Client: What surface does this minibinder cover on its target, D,D-heptose 1,7-bisphosphate phosphatase from Desulfurellales?

The target sequence is: MKAVFLDRDGTIIEDVNYLSRLKDIRLIDKAKEALEIFKENGFKIIVVSNQSGVGRGYFSSDFVKEANDIINRMVDGLIDGFYFCPHLPEDNCSCRKPKTGMVDAAIRDFNLSKEGSFVIGDKESDVELGINAGIEPVLILTGYGKKYKDSTKANLIFENIYEAAKWICQKGSME

The starting design, 78 residues long, is: QSPFEKLTKEEGELLPKVKVAFGLGQPLSKEDRAKVEKLMKKYGMKNAEELQAFIDRFLKEYSEDQIDNFPSGSFQVQ

Here is the predicted structure of the unmutated complex.
Amino acid sequence: MKAVFLDRDGTIIEDVNYLSRLKDIRLIDKAKEALEIFKENGFKIIVVSNQSGVGRGYFSSDFVKEANDIINRMVDGLIDGFYFCPHLPEDNCSCRKPKTGMVDAAIRDFNLSKEGSFVIGDKESDVELGINAGIEPVLILTGYGKKYKDSTKANLIFENIYEAAKWICQKGSME
Amino acid sequence: QSPFEKLTKEEGELLPKVKVAFGLGQPLSKEDRAKVEKLMKKYGMKNAEELQAFIDRFLKEYSEDQIDNFPSGSFQVQ
Repeated sequence: MKAVFLDRDGTIIEDVNYLSRLKDIRLIDKAKEALEIFKENGFKIIVVSNQSGVGRGYFSSDFVKEANDIINRMVDGLIDGFYFCPHLPEDNCSCRKPKTGMVDAAIRDFNLSKEGSFVIGDKESDVELGINAGIEPVLILTGYGKKYKDSTKANLIFENIYEAAKWICQKGSME
Repeated sequence: QSPFEKLTKEEGELLPKVKVAFGLGQPLSKEDRAKVEKLMKKYGMKNAEELQAFIDRFLKEYSEDQIDNFPSGSFQVQ
């Protein structure tokens, strides 16, 4: 079973930095359509996010879960799983991106294949997550992505998740 | 070249804390207010509007990952 491992902030929803109010949740344009394309093409859709605001005391893990539930309702339940890391770098956890702990857990929970899967995000830590996990990294230029465009290790770069979904799913049929 | 290159790690971490507190309508602690006042004096900021603009510029330039992953010293412009 192949998957897309997606960042949340700057990839699916607008990045408002330390999202702490449910009323500030905004889908990025055509994000839902991108998820529909992935689902129609046999991908599990897994969201993996660093939420250091929990470790910093800005908001609770329960708030993060509630925000994620709202996001999934906004996309008609297309997201199969959410994983988030509540830690600070000083905590030396195994889950904070670009460490692979969240991806490893999702692979076990959903019996996923690394072959044919992608890691997609707007930050270089998402690209490094893909590299560290042995999964193809994709940089998108929403959120913070433009700041990494010229320095990224990703070979695949797209304007947004919708353009990434079209390319990935069209490439599979033509390659 | 960036005004943010002279921020300490503590100052850089303070800025998102202030943003969250303001967004939630929550007061800062006395300790955090004192830190904010020192920061405003360091950068010549005179009111809450100038502080908010400074924070917005900072968060436009520095992602949460960059703030979290630079263990000491100044922030770097990408």

Consultant: It covers a patch of loops and helices rich in tyrosines and charged side chains. All structures and effects here come from computed predictions and comparisons between them, not from measurement.

The binder's first helix lies across target Y18, R21 and Y58, with binder E13 forming a salt bridge to target R56. Binder L59 and S63 sit by target Y144. In the fourth helix, binder D65 pairs with target R96, and binder D68 with both R56 and R96.

Client: How does a candidate with E64->H/D65->Y compare?

Consultant: Predicted binding is far weaker. In the starting design, binder E64 rests against target Y18 and hydrogen bonds to its backbone, while D65 engages target R96 and S125. The candidate cannot be placed reliably, so its contacts are unknown. Losing acidic groups beside arginines may hurt, but neither substitution can be blamed alone.

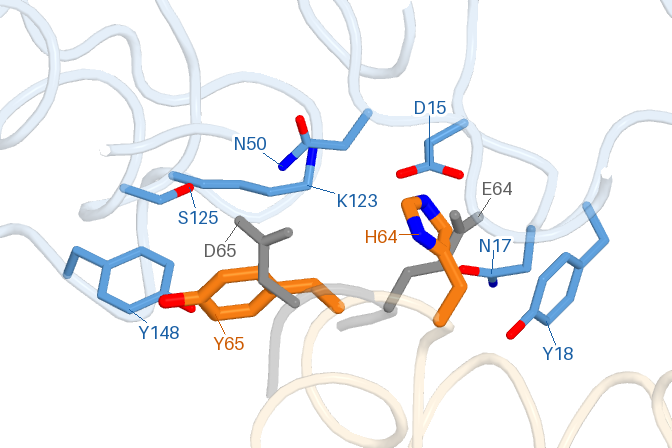
E64->H/D65->Y is shown with old side chains in gray, new ones in orange, and target residues including D15, Y18 and S125 in blue. Each close-up shows one of several predicted models, with close polar atoms joined by dashes; the text follows the consensus of the predictions, so the two can differ.

Client: What about L24->Q, in the first helix?

Consultant: This is expected to be a stronger binder, and it becomes the best design so far. Leucine leans on target R21, whereas glutamine hydrogen bonds to the backbone of target Y58, which suggests that a polar tip suits this spot. Binder D68 also gains a hydrogen bond to target Y18.

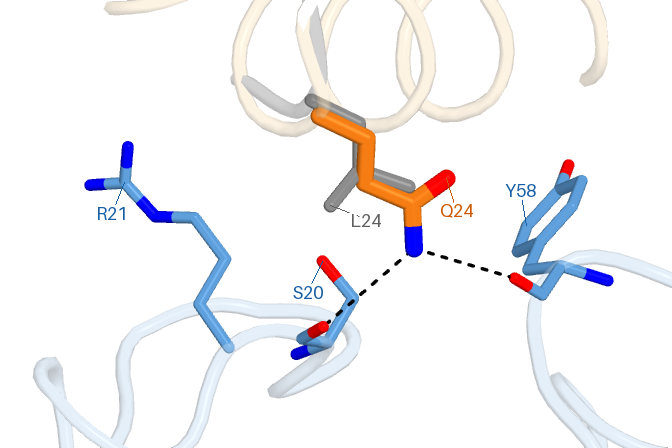
L24->Q is shown with target S20, R21 and Y58.

Client: And adding I67->M, in the fourth helix?

Consultant: Computed binding goes down. Methionine settles against target Y18, which isoleucine only grazes, but binder Q24, L59 and E61 lose hydrogen bonds to target Y58, Y144 and K147, respectively. Those losses may outweigh the gains here and along the first helix.

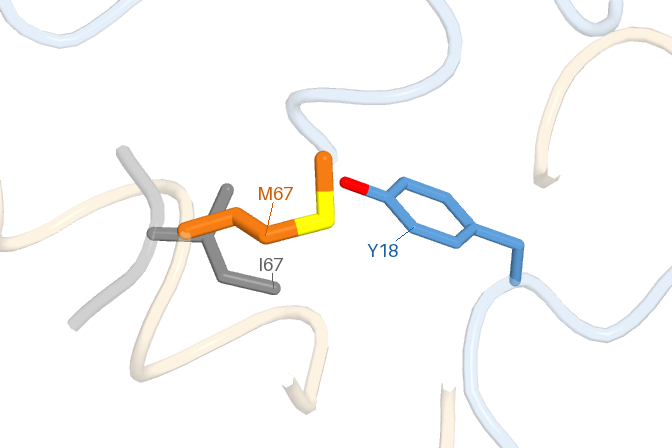
I67->M appears beside target Y18.

Client: What does L59->N do in the third helix?

Consultant: Predicted binding is essentially unchanged, so leucine stays. Both residues lie against target N17 and bond to target Y144 through their own backbone. Asparagine adds a hydrogen bond to N17, which may only repay the cost of taking its amide out of water.

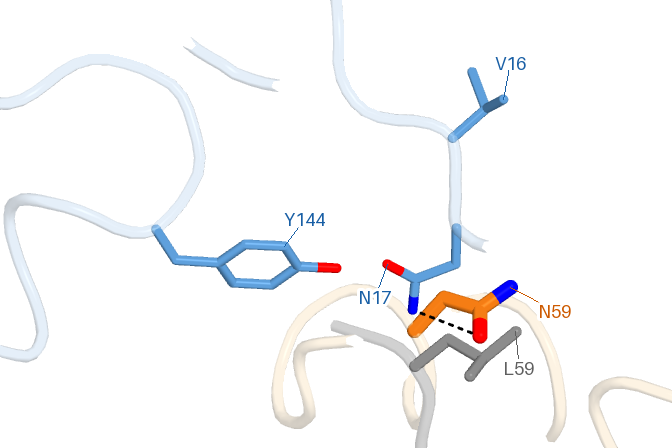
L59->N is drawn with target V16, N17 and Y144.

Client: Suppose G23->T/E64->D come together?

Consultant: Predicted binding is improved, and both are carried forward. Threonine keeps glycine's backbone hydrogen bond to target R21 and adds packing there. The shorter acid at binder position 64 retains its contacts with target Y18 and gains a hydrogen bond to target N17, though it remains near the like charge of target D15. Either substitution, or both, could be responsible.

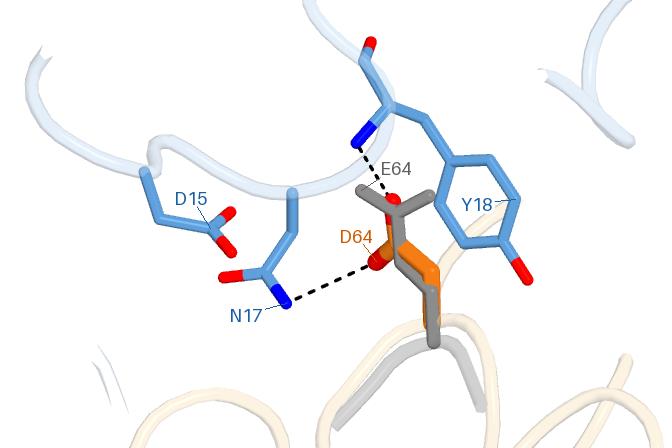
E64->D is shown among target D15, N17 and Y18.

Client: How about L59->D/Y62->L?

Consultant: Computed binding drops sharply. Beforehand, binder L59 and the loop residue Y62 both make backbone hydrogen bonds to target Y144; afterward, no dependable bound arrangement emerges. A new charge by target N17 or the loss of the aromatic ring could be the cause.

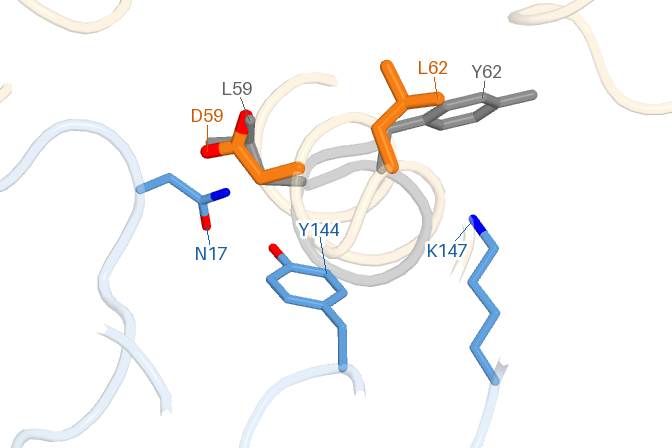
L59->D/Y62->L is overlaid on the earlier design's pose, with target N17, Y144 and K147.

Client: What happens with V20->I, in the first helix?

Consultant: It is expected to be a weaker binder. Valine sits against target Y58. Isoleucine reaches target Y18 as well, but binder Q24 no longer packs against target S20, so the extra bulk may nudge the helix out of its fit.

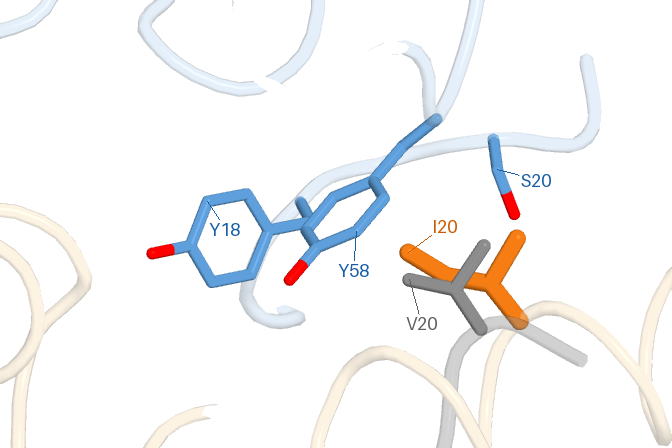
V20->I appears with target Y18, S20 and Y58.

Client: And Q24->M?

Consultant: Predicted binding is reduced. Methionine still touches target S20 but cannot reproduce glutamine's hydrogen bond to the target Y58 backbone, and binder D68 loses contacts with target S52 and R96. Taken with leucine, this suggests a preference for an amide over a greasy side chain.

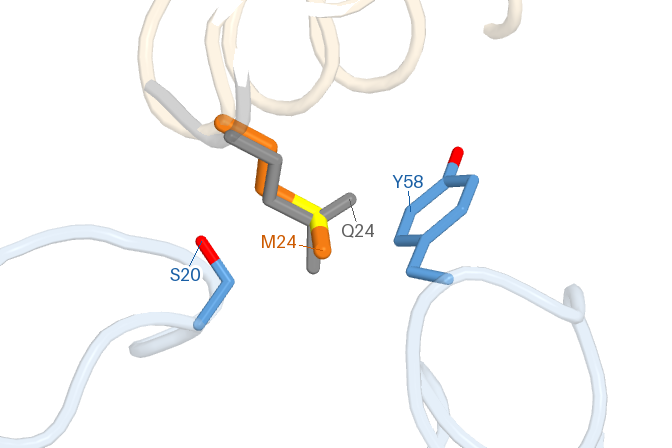
Q24->M is drawn beside target S20 and Y58.

Client: What is the effect of E13->Q?

Consultant: Predicted binding is weaker. The salt bridge to target R56 gives way to faint contact with R56 and Y58. Glutamine is about the size of glutamate, so the missing charge is the likely reason.

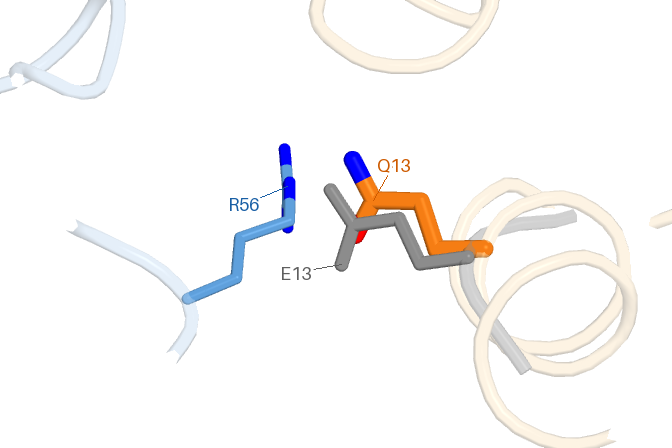
E13->Q is shown with target R56.

Client: How does D68->P fare?

Consultant: Computed binding goes down. Aspartate hydrogen bonds to target Y18 and S52 and pairs with R56 and R96, whereas proline keeps only the packing against target P89. Losing that polar network probably matters, and proline may also strain the helix.

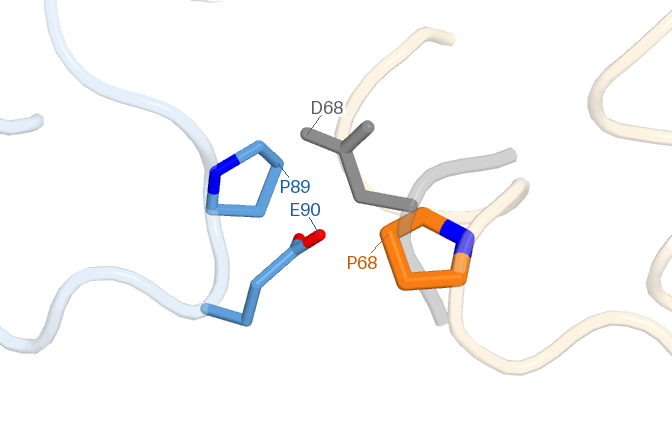
D68->P is shown near target P89 and E90, with the old binder overlaid on the new pose.

Client: What about E13->D?

Consultant: Predicted binding is stronger, making this the best design so far. Aspartate preserves the salt bridge to target R56, and binder K17 gains a backbone hydrogen bond to target Y58. The same charge on a shorter arm may let the helix seat better.

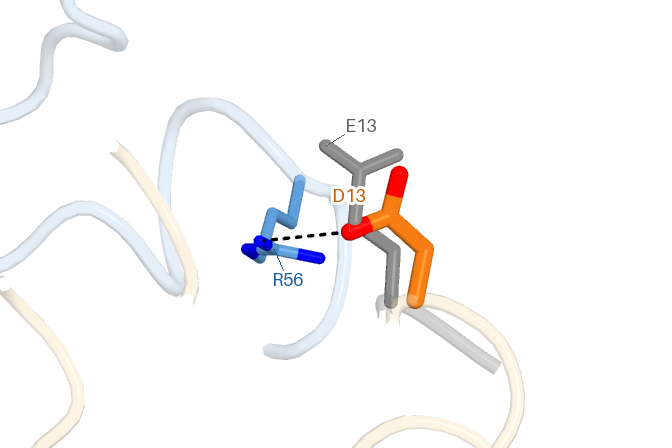
E13->D appears next to target R56.

Client: And Y62->W, in the loop?

Consultant: This candidate is expected to be a much weaker binder. Tyrosine's backbone hydrogen bond to target Y144 is gone, and tryptophan hardly reaches that residue. The binder shifts, and its D64 loses hold of target N17. The larger ring may not fit this loop arrangement.

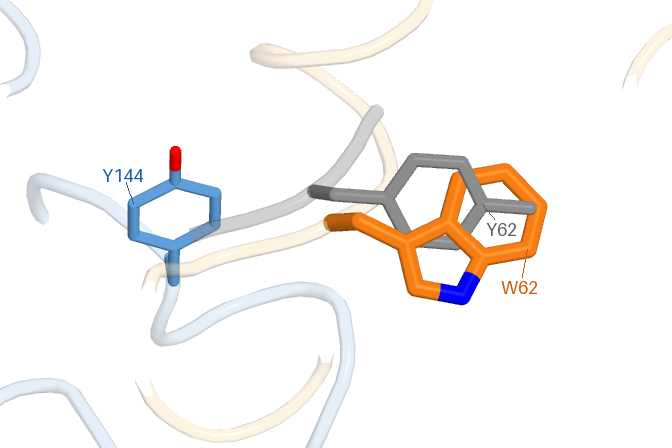
Y62->W is drawn with target Y144.

Client: What does P71->I do in the fourth helix?

Consultant: Computed binding goes up, and the substitution is kept. Proline has no consistent target contact, and isoleucine only brushes target R56. Elsewhere, binder P16 gains packing against target Y58, while binder L59 and D65 gain hydrogen bonds to target N17 and N50, respectively. The benefit is probably indirect, perhaps through the shape of the helix.

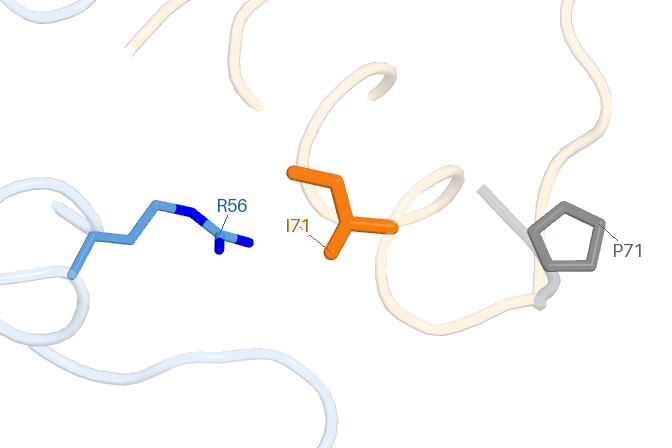
P71->I is shown by target R56, with the old binder overlaid on the new pose.

Client: And I71->W at the same position?

Consultant: Predicted binding is reduced. Tryptophan gives up the light touch on target R56, and binder L59, Q66 and N69 lose hydrogen bonds to target N17, Y148 and R96, respectively. Side chain shape seems to matter here, beyond the absence of proline, though direct contacts do not explain why.

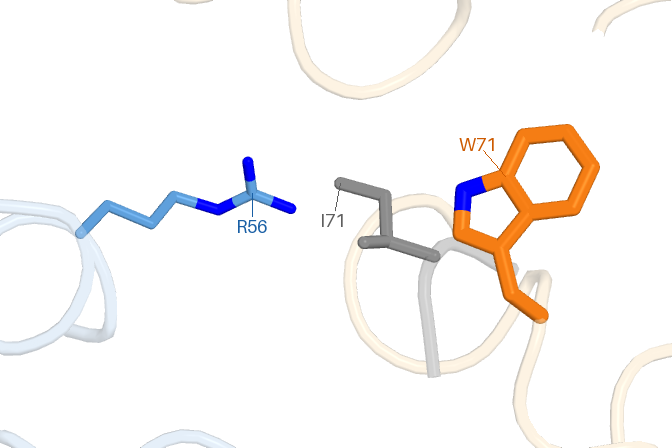
I71->W appears with target R56.

Client: What happens with D68->G?

Consultant: Computed binding falls steeply. Glycine merely skims target R56, P89 and E90, giving up aspartate's salt bridges and its hydrogen bonds to target Y18 and S52. As with proline, the missing carboxylate is the likely cost, and glycine may loosen the helix too.

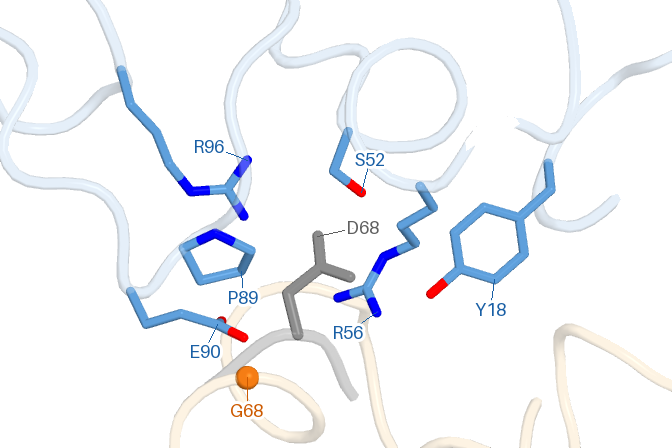
D68->G is shown among target Y18, S52, R56, P89, E90 and R96.

Client: How does Q24->N compare?

Consultant: Predicted binding is about the same, so glutamine stays. In the best design so far, it hydrogen bonds to the backbones of target S20 and Y58. Asparagine bonds to S20 alone, which suggests that either amide can serve.

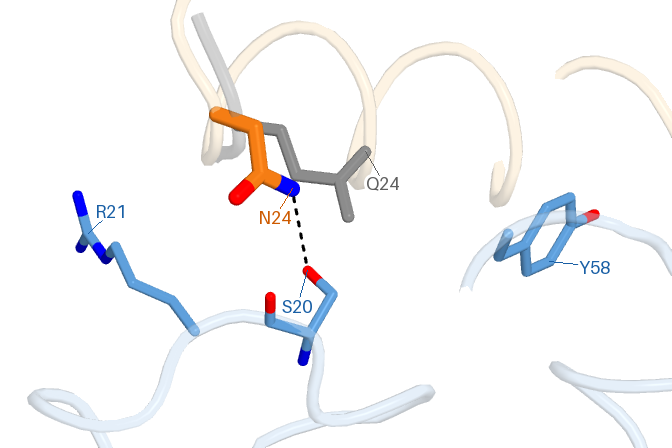
Q24->N is drawn with target S20, R21 and Y58.

Client: Which design comes out best overall?

Consultant: The one carrying E13->D/G23->T/L24->Q/E64->D/P71->I. Its predicted binding is far stronger than the starting design's, and its interface is modelled with confidence.

Its sequence is: QSPFEKLTKEEGDLLPKVKVAFTQGQPLSKEDRAKVEKLMKKYGMKNAEELQAFIDRFLKEYSDDQIDNFISGSFQVQ

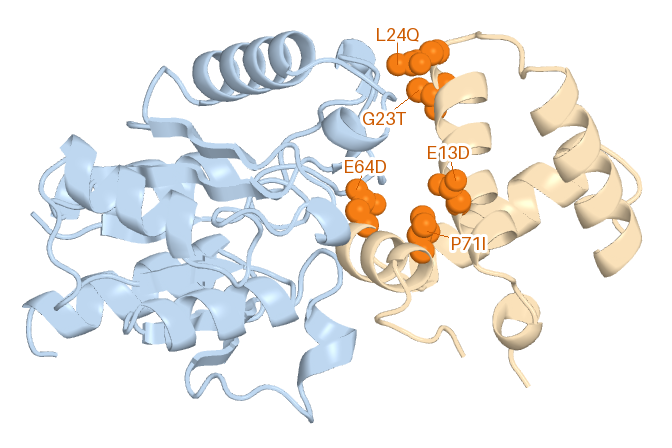
The whole final complex shows the target in pale blue and the binder in pale orange, with side chains that differ from the start as orange spheres.

Client: So what does this target want from a binder?

Consultant: The predictions favor acids facing target R56 and R96: aspartate at binder position 68, and aspartate over glutamate at 13. Along the first helix, they prefer compact valine at 20 against target Y58 and an amide at 24 near target S20. Threonine at 23 and aspartate at 64 are favored as a pair, meeting target R21, N17 and Y18.

Near target Y144, binder position 59 accepts leucine or asparagine, and 62 is best left as tyrosine. Isoleucine suits 67 and 71 despite little direct contact.

The predictions argue against removing the charge at 13 or 68, placing tryptophan at 62 or 71, and making the paired substitutions E64->H/D65->Y or L59->D/Y62->L. Extra packing against target Y18 from 20 or 67 is also disfavored, since it comes with lost contacts elsewhere and weaker predicted binding.